# Designing a minibinder for an Actinomycetes N-acetyltransferase

Target N-acetyltransferase: MLPRMSNDWVIRNVEPADAAGVLAAFSSCPEMSRQGRVTNLAEARAYIDWLLAEDREARVAAQPVGGAVFSLVAATLDRANRSAWVFYWAHREARGQGITSRLVREFADELLGTGVERLELGYRLNNPASARVAEAAGFIVEGIERGKFLIDGVRVDAAVAARLTSDPWPGDQESPQRPCASATHRFT

Starting binder: LTGAEIEEHRRKRTERFDIYWELKKDMRKKRDATHKKFGNDGDEQEKVLHAYDKKRMVVVRALEPYR

Computed backbone of the complex, before any changes:
């Protein structure tokens, strides 16, 4: 499988120098405001500092040069239960290309490798892309939270899902399908 | 897996998770100290995070047999 122009990006820890890329991602479309309030560079720096708190881990799919951030995954850890609540987002221009799926799977595998034993997440049922990311990362739906969110005057259901250390790991059975070689975008 | 093997796996996981958690505490302490001394200097913050990442990966690799 040939590296694409997509070898412009790597999976790495989030760093303070990513503030501009994080701001750009939060500015990429209006629904990003559901991920937090990041409307200027100072708020982006505070968001990254929050991600780097003692009880969190975070990784990005990002360029090494120029600092474009395509996607982020993070978790808030529960030390007593050795569990983590996972969340993720993507820059609008990075969606639909398997970037977030690869990031979340690698992050989930690594986090279970630290001695965390249970990962948890939720997603809106009207967001099939988020559902596919969770499924590709080995998460199994445990239930539906009926009408959990009020979005534009409409009640929206949410799935809750988990992955355990003891579950089958998604990379163990077969070679990965070849991803689409032609990304249609570059982030600037 | 025997009962003894299951108990050893659980003990190793607990021990490694506690080490991992101490690394997280140390990383935050060092980030705060670096900020106090150098402000938001990106190179100094990167050194702290890079050292943490290397230590975290040691934990991850050590737990692989007990997965």
């Amino acid at each position: 499988m040939l590296p694409r122009m997509s070898n412009d990006w790597v999976i790495r820890n989030v760093e303070p120098a990513d503030a501009a890329g994080v701001l750009a991602a939060f500015s990429s479309c209006p629904e990003m405001s559901r991920q937090g309030r990041v409307t200027n560079l100072a708020e982006a720096r505070a968001y990254i500092d929050w991600l780097l708190a003692e009880d969190r881990e975070a990784r990005v799919a990002a360029q090494p040069v120029g600092g474009a951030v395509f996607s982020l995954v993070a978790a808030t850890l529960d030390r007593a239960n050795r569990s983590a609540w996972v969340f993720y987002w993507a820059h609008r221009e990075a969606r639909g290309q398997g970037i977030t799926s690869r990031l979340v799977r690698e992050f989930a595998d690594e986090l279970l490798g630290t001695g965390v034993e249970r990962l948890e997440l939720g997603y809106r049922l009207n967001n099939p892309a988020s559902a596919r990311v969770a499924e590709a990362a080995g998460f199994i739906v445990e239930g539906i939270e009926r009408g959990k969110f009020l979005i534009d005057g409409v009640r929206v259901d949410a799935a809750v899902a988990a992955r355990l250390t003891s579950d089958p790991w998604p990379g163990d059975q077969e070679s990965p399908q070849r991803p689409c070689a032609s990304a249609t975008h570059r982030f600037t | 897996l025997t009962g003894a093997e299951i108990e050893e796996h659980r003990r190793k996981r607990t021990e490694r998770f506690d080490i991992y958690w101490e690394l997280k505490k140390d990383m935050r302490k060092k980030r705060d100290a670096t900020h106090k001394k150098f402000g938001n200097d990106g190179d100094e913050q990167e050194k702290v995070l890079h050292a943490y990442d290397k230590k975290r990966m040691v934990v991850v690799r050590a737990l692989e047999p007990y997965r």

The structures and outcomes below are a computer model's predictions, plausible but untested by experiment.

## The start of helix 2 and the face of helix 1

What does G42D do near the start of the binder's helix 2? It is predicted to improve binding. Glycine has no lasting contact, whereas aspartate rests against target A17 and forms a salt bridge with target R45. That charge pairing probably explains the gain, and this mutant becomes the working design, the basis for further edits and comparisons.

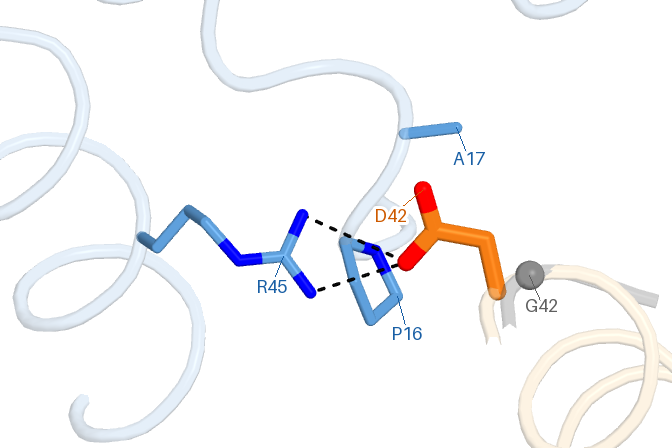
G42D beside target P16, A17 and R45, with the old side chain gray, the new one orange and target residues blue. Here and below, any dashes link polar atoms that lie close in one sampled model; some don't hold up in repeat predictions, and the text doesn't count them.

How does R13W fare on helix 1? Predicted affinity decreases. Tryptophan lies against target G115 and T165 but gives up arginine's salt bridge to target E117, and binder T14 loses its hydrogen bond to target R82. The packing seems a poor exchange for those polar links, so R13 stays.

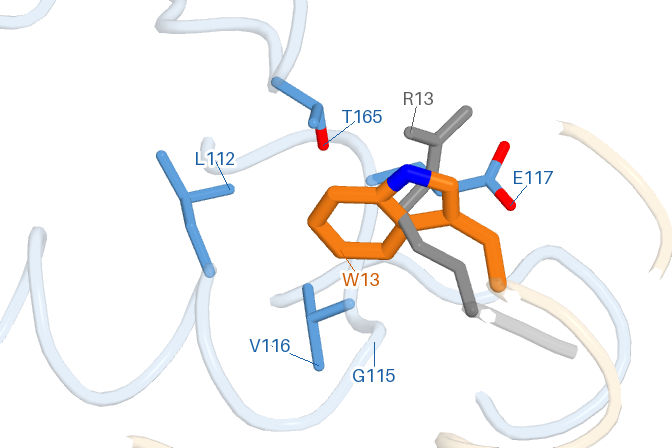
R13W with target G115, E117 and T165.

What if K24R on helix 1 accompanies V60A on helix 2? This mutant is expected to be a much weaker binder and is set aside. Arginine keeps lysine's bonds to target E57 and the backbone of target E54 and R56, but leaves target D55. Binder W21 and K25 lose contacts with target E54, while position 60 shifts from target G113 to E110. The bulkier arginine may disturb its neighbors, though either edit could be responsible.

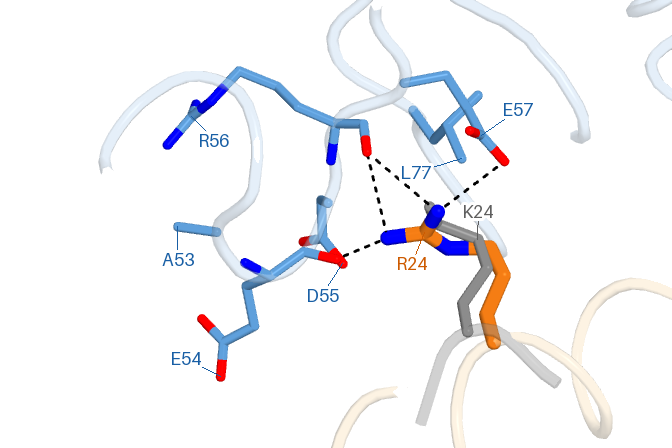
K24R among target E54, D55, R56, E57 and L77.

Does R16G, on helix 1, make a difference? Predicted affinity increases, and the edit joins the working design. Both residues merely graze target T114, while binder D53 loses a hydrogen bond to target N13 and binder L63 leaves target G113. These contacts do not explain the gain.

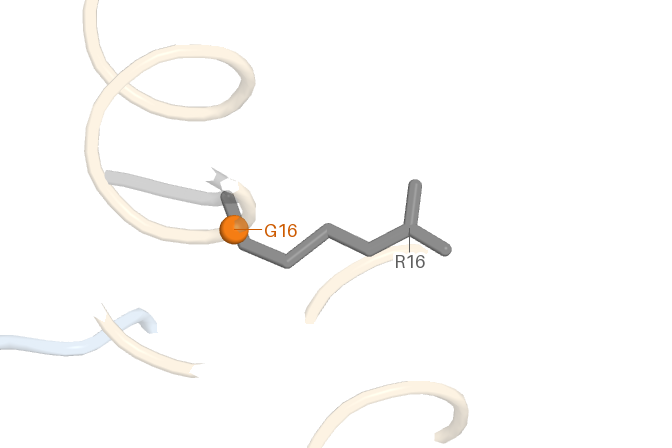
R16G, with no target residue near enough to be drawn.

## The ends of the interface

What comes of L63Y in helix 2 with R67Y in the binder's tail? The pair is predicted to impair binding and is dropped. Binder Y63 loses leucine's contact with target T114. Binder Y67 meets target T165 and bonds to the backbone of target G115, but sacrifices packing with target W169 and a salt bridge to target D172. The losses at either position could matter.

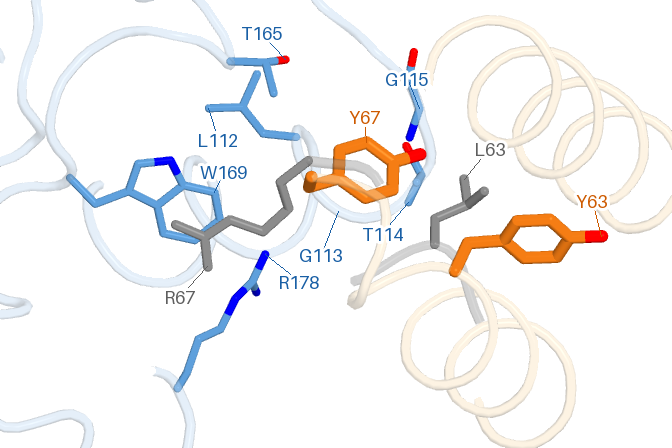
L63Y and R67Y near target T114, G115, T165 and W169.

Back on helix 1, how does R13N compare? It is expected to give a weaker binder, so arginine remains. In the working design, R13 only brushes the target, whereas asparagine hydrogen bonds to target E117 and the backbone of target G115. Contacts alone do not explain this, but both asparagine and tryptophan remove a positive charge that may suit the acidic E117.

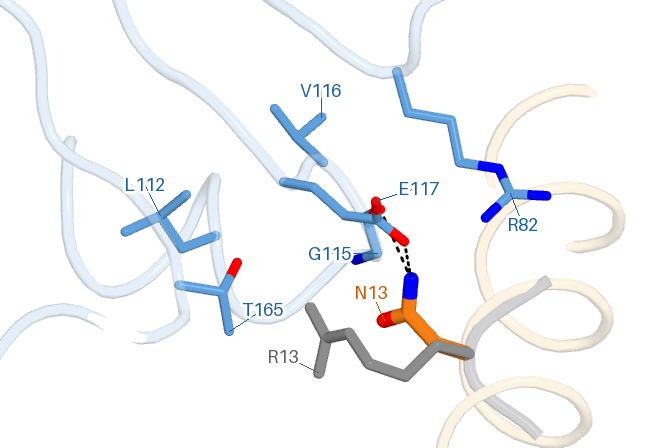
R13N with target R82, G115 and E117.

What about Q45W, early in helix 2? Predicted affinity falls, and glutamine is retained. Tryptophan keeps the contact with target P16 and reaches target L52, but binder L49 loses its own contact with L52. Binder R28 also loses its salt bridge to target D49, and binder D42 leaves target A17. The large ring appears to displace useful neighbors.

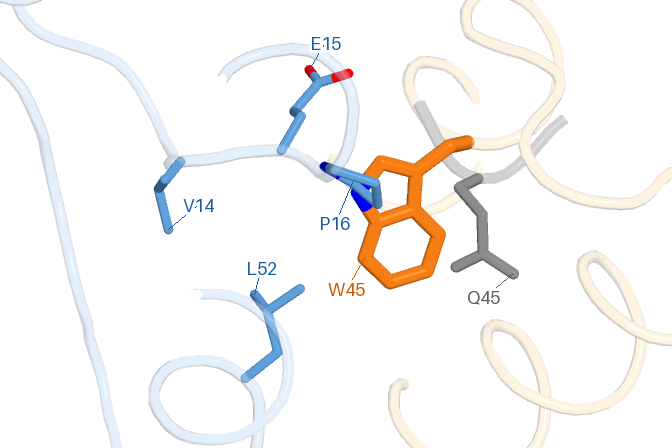
Q45W beside target E15, P16 and L52.

## Helix 2 and the acidic surface opposite

How do E46L and M57K act together on helix 2? Predicted affinity is about the same, and neither is kept. Leucine still touches target E15 while removing a like-charge pairing, but lysine loses methionine's contact with target E110. A gain and a loss may cancel, or both may be negligible.

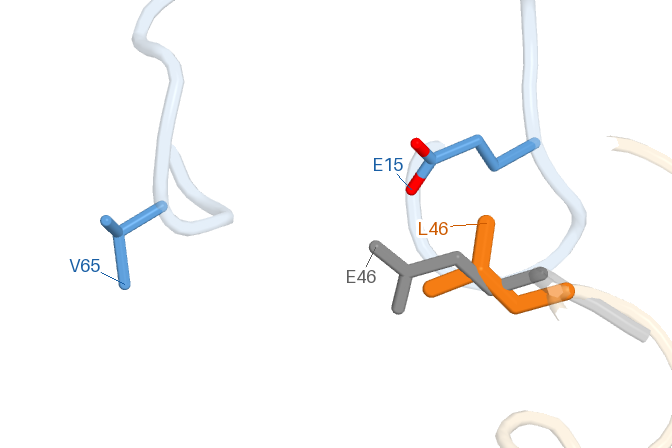
E46L with target E15 and V65.

What follows from D53Q, midway along that helix? Binding is predicted to hold steady, and D53 stays. Both side chains lie against target N13. Glutamine removes a negative charge near target E110, so that repulsion apparently costs little.

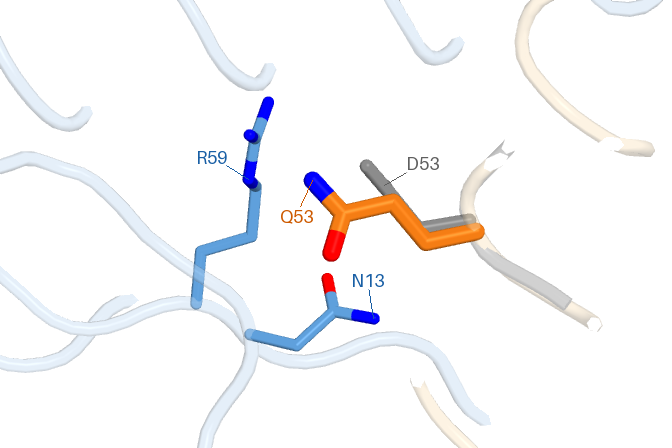
D53Q beside target N13 and R59.

One turn along, what does R56M change? The mutant is expected to bind about as well and is not adopted. Arginine bridges to target E110 but sits near the positive target R59. Methionine gives up both attraction and repulsion to nestle against target E57, E110 and T114, seemingly an even trade.

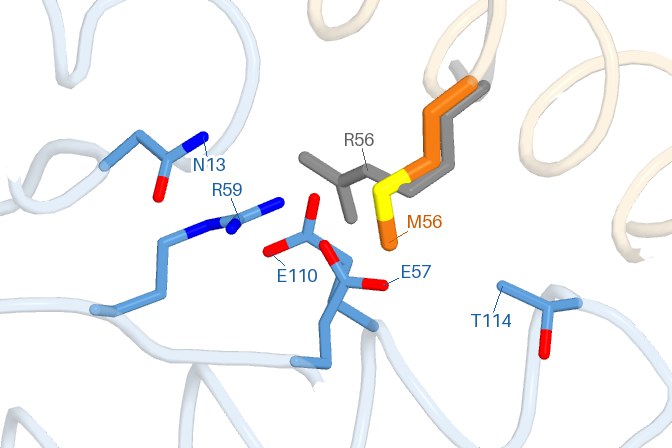
R56M among target E57, R59, E110 and T114.

And if R56H comes with T14Y on helix 1? Together they are predicted to impair binding, so both are discarded. Histidine hydrogen bonds to target R59 but lacks the salt bridge to target E110. Tyrosine replaces threonine's hydrogen bond to target R82 with packing against target R82 and E117. Since R56M tolerates losing the bridge, that loss alone is an unlikely explanation.

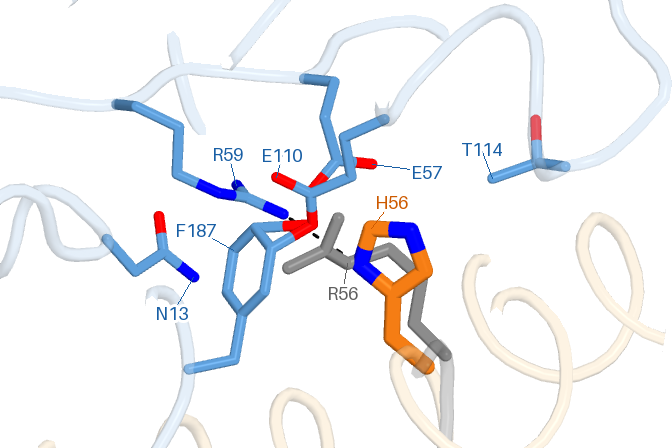
R56H among target R59, E110 and T114.

## The central patch and its borders

What happens with F17M on helix 1 and L49V on helix 2? Predicted affinity decreases sharply, and the working design stands. Methionine keeps contact with target G115 and V116 but loses target R79 and R82, whose flat charged groups can pack well against an aromatic ring. The shorter valine touches target N13 instead of E15 and L52. Lost packing is a likely cause, though the edits' shares cannot be separated.

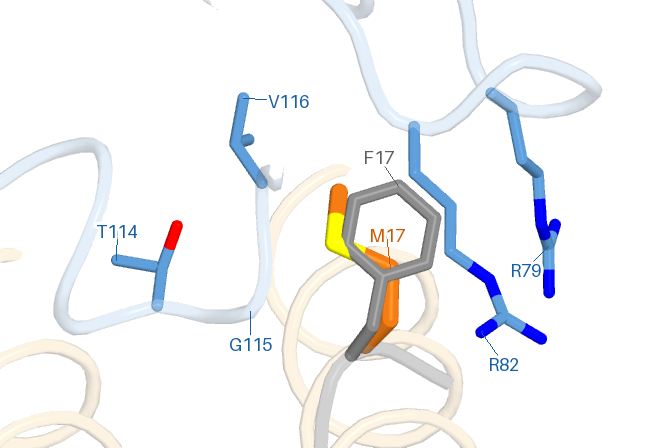
F17M with target R79, R82, G115 and V116.

Does E64A, late in helix 2, matter? Predicted binding is essentially unchanged, and the edit is left out. Neither side chain holds a contact with the target, which fits that result.

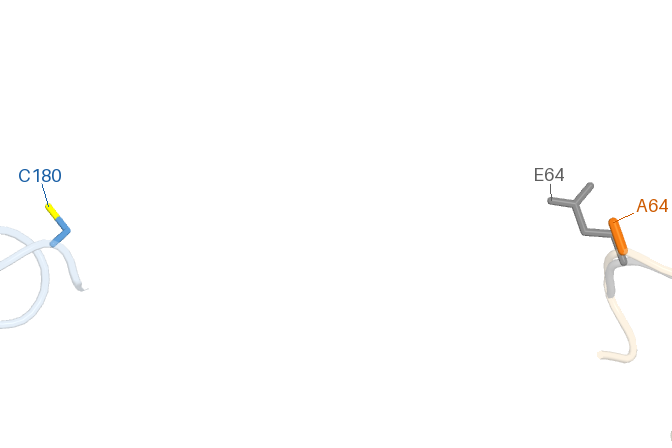
E64A near target C180.

How does helix 2 respond to M57Q with V59Y? A far weaker binder is expected, so neither is carried forward. Glutamine loses methionine's contact with target E110, and tyrosine loses valine's faint touch on target T114 and G113. These small losses do not account for the drop, especially as the mutant containing M57K tolerates the first.

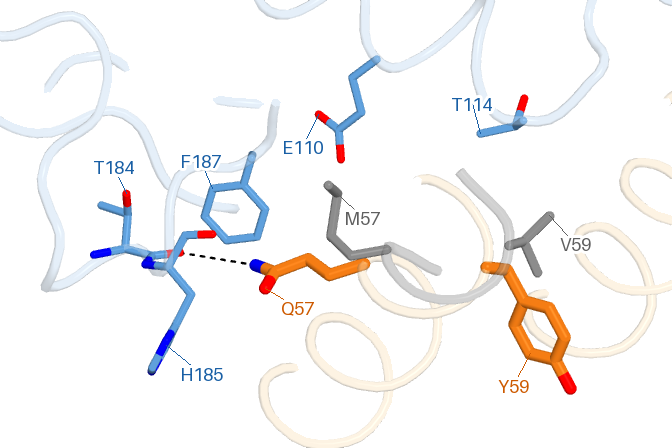
M57Q and V59Y with target E110, T114 and H185.

What results from Y20L on helix 1 with E46A on helix 2? The pair is predicted to improve binding, and both enter the working design. Leucine keeps contact with target T114 but gives up target L77 and a hydrogen bond to target E57. Alanine removes a negative charge beside target E15, and binder R10 gains a salt bridge to target E117. Charge relief may help, but the mutant containing E46L shows no gain, and neither edit can take sole credit.

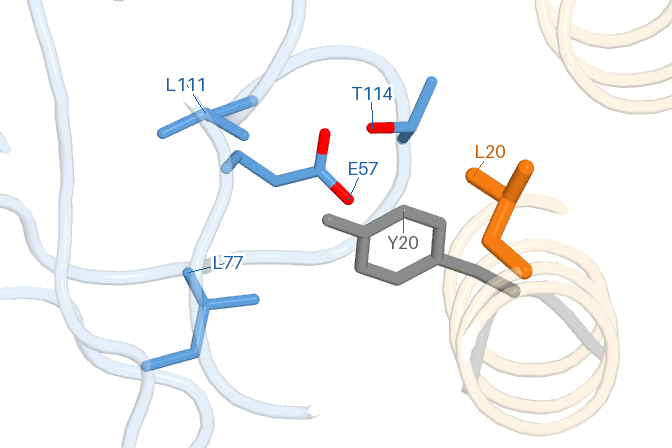
Y20L with target E57, L77 and T114.

What does T14H do on helix 1? Predicted affinity stays level, and threonine remains. Histidine preserves a hydrogen bond with target R82, now involving backbone, and adds one to target E117. The extra bond brings no evident benefit, perhaps because exposed polar groups already bond well to water.

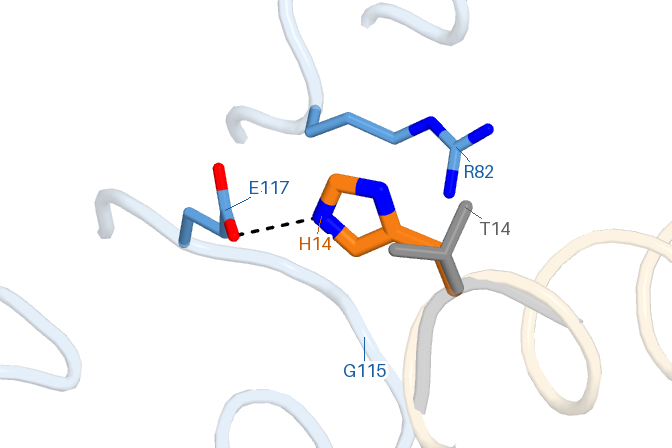
T14H beside target R82, G115 and E117.

## The whole interface

The best design overall carries R16G, Y20L, G42D and E46A, and is expected to be a much stronger binder than the starting one.

Final binder: LTGAEIEEHRRKRTEGFDILWELKKDMRKKRDATHKKFGNDDDEQAKVLHAYDKKRMVVVRALEPYR

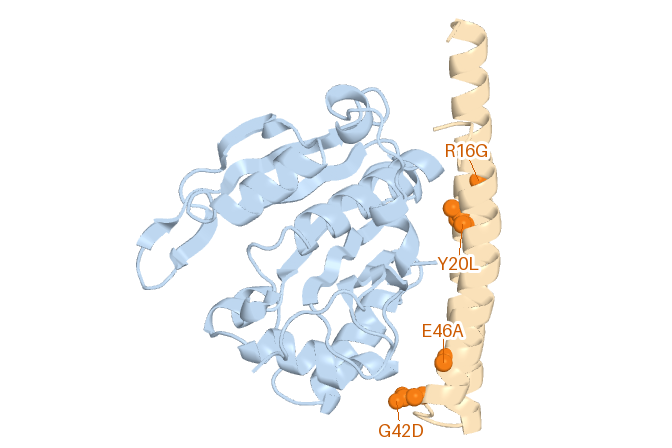
The final complex, with the target pale blue, the binder pale orange and side chains that differ from the start as orange spheres.

On the binder's helix 1, the predictions favor an aromatic F17 against target R79 and R82, lysine at 24 beside target E57, and arginine at 13. Binder W21 covers target L77, and binder R28 and R31 pair with target D49, though these three are untested. Glycine at 16 is favored for unclear reasons.

On helix 2, they favor aspartate at 42 facing target R45, leucine at 49 against target L52, and alanine at 46 when combined with leucine at 20. The support for binder F17, K24 and L49 also comes from paired edits. Binder positions 53, 56 and 64 each tolerate an uncharged replacement.

The predictions discourage tryptophan at binder positions 13 and 45, as well as every tested pair that introduces tyrosine. Overall, they favor complementary charges at the edges and preserved packing around binder F17 and L49 over added bulk.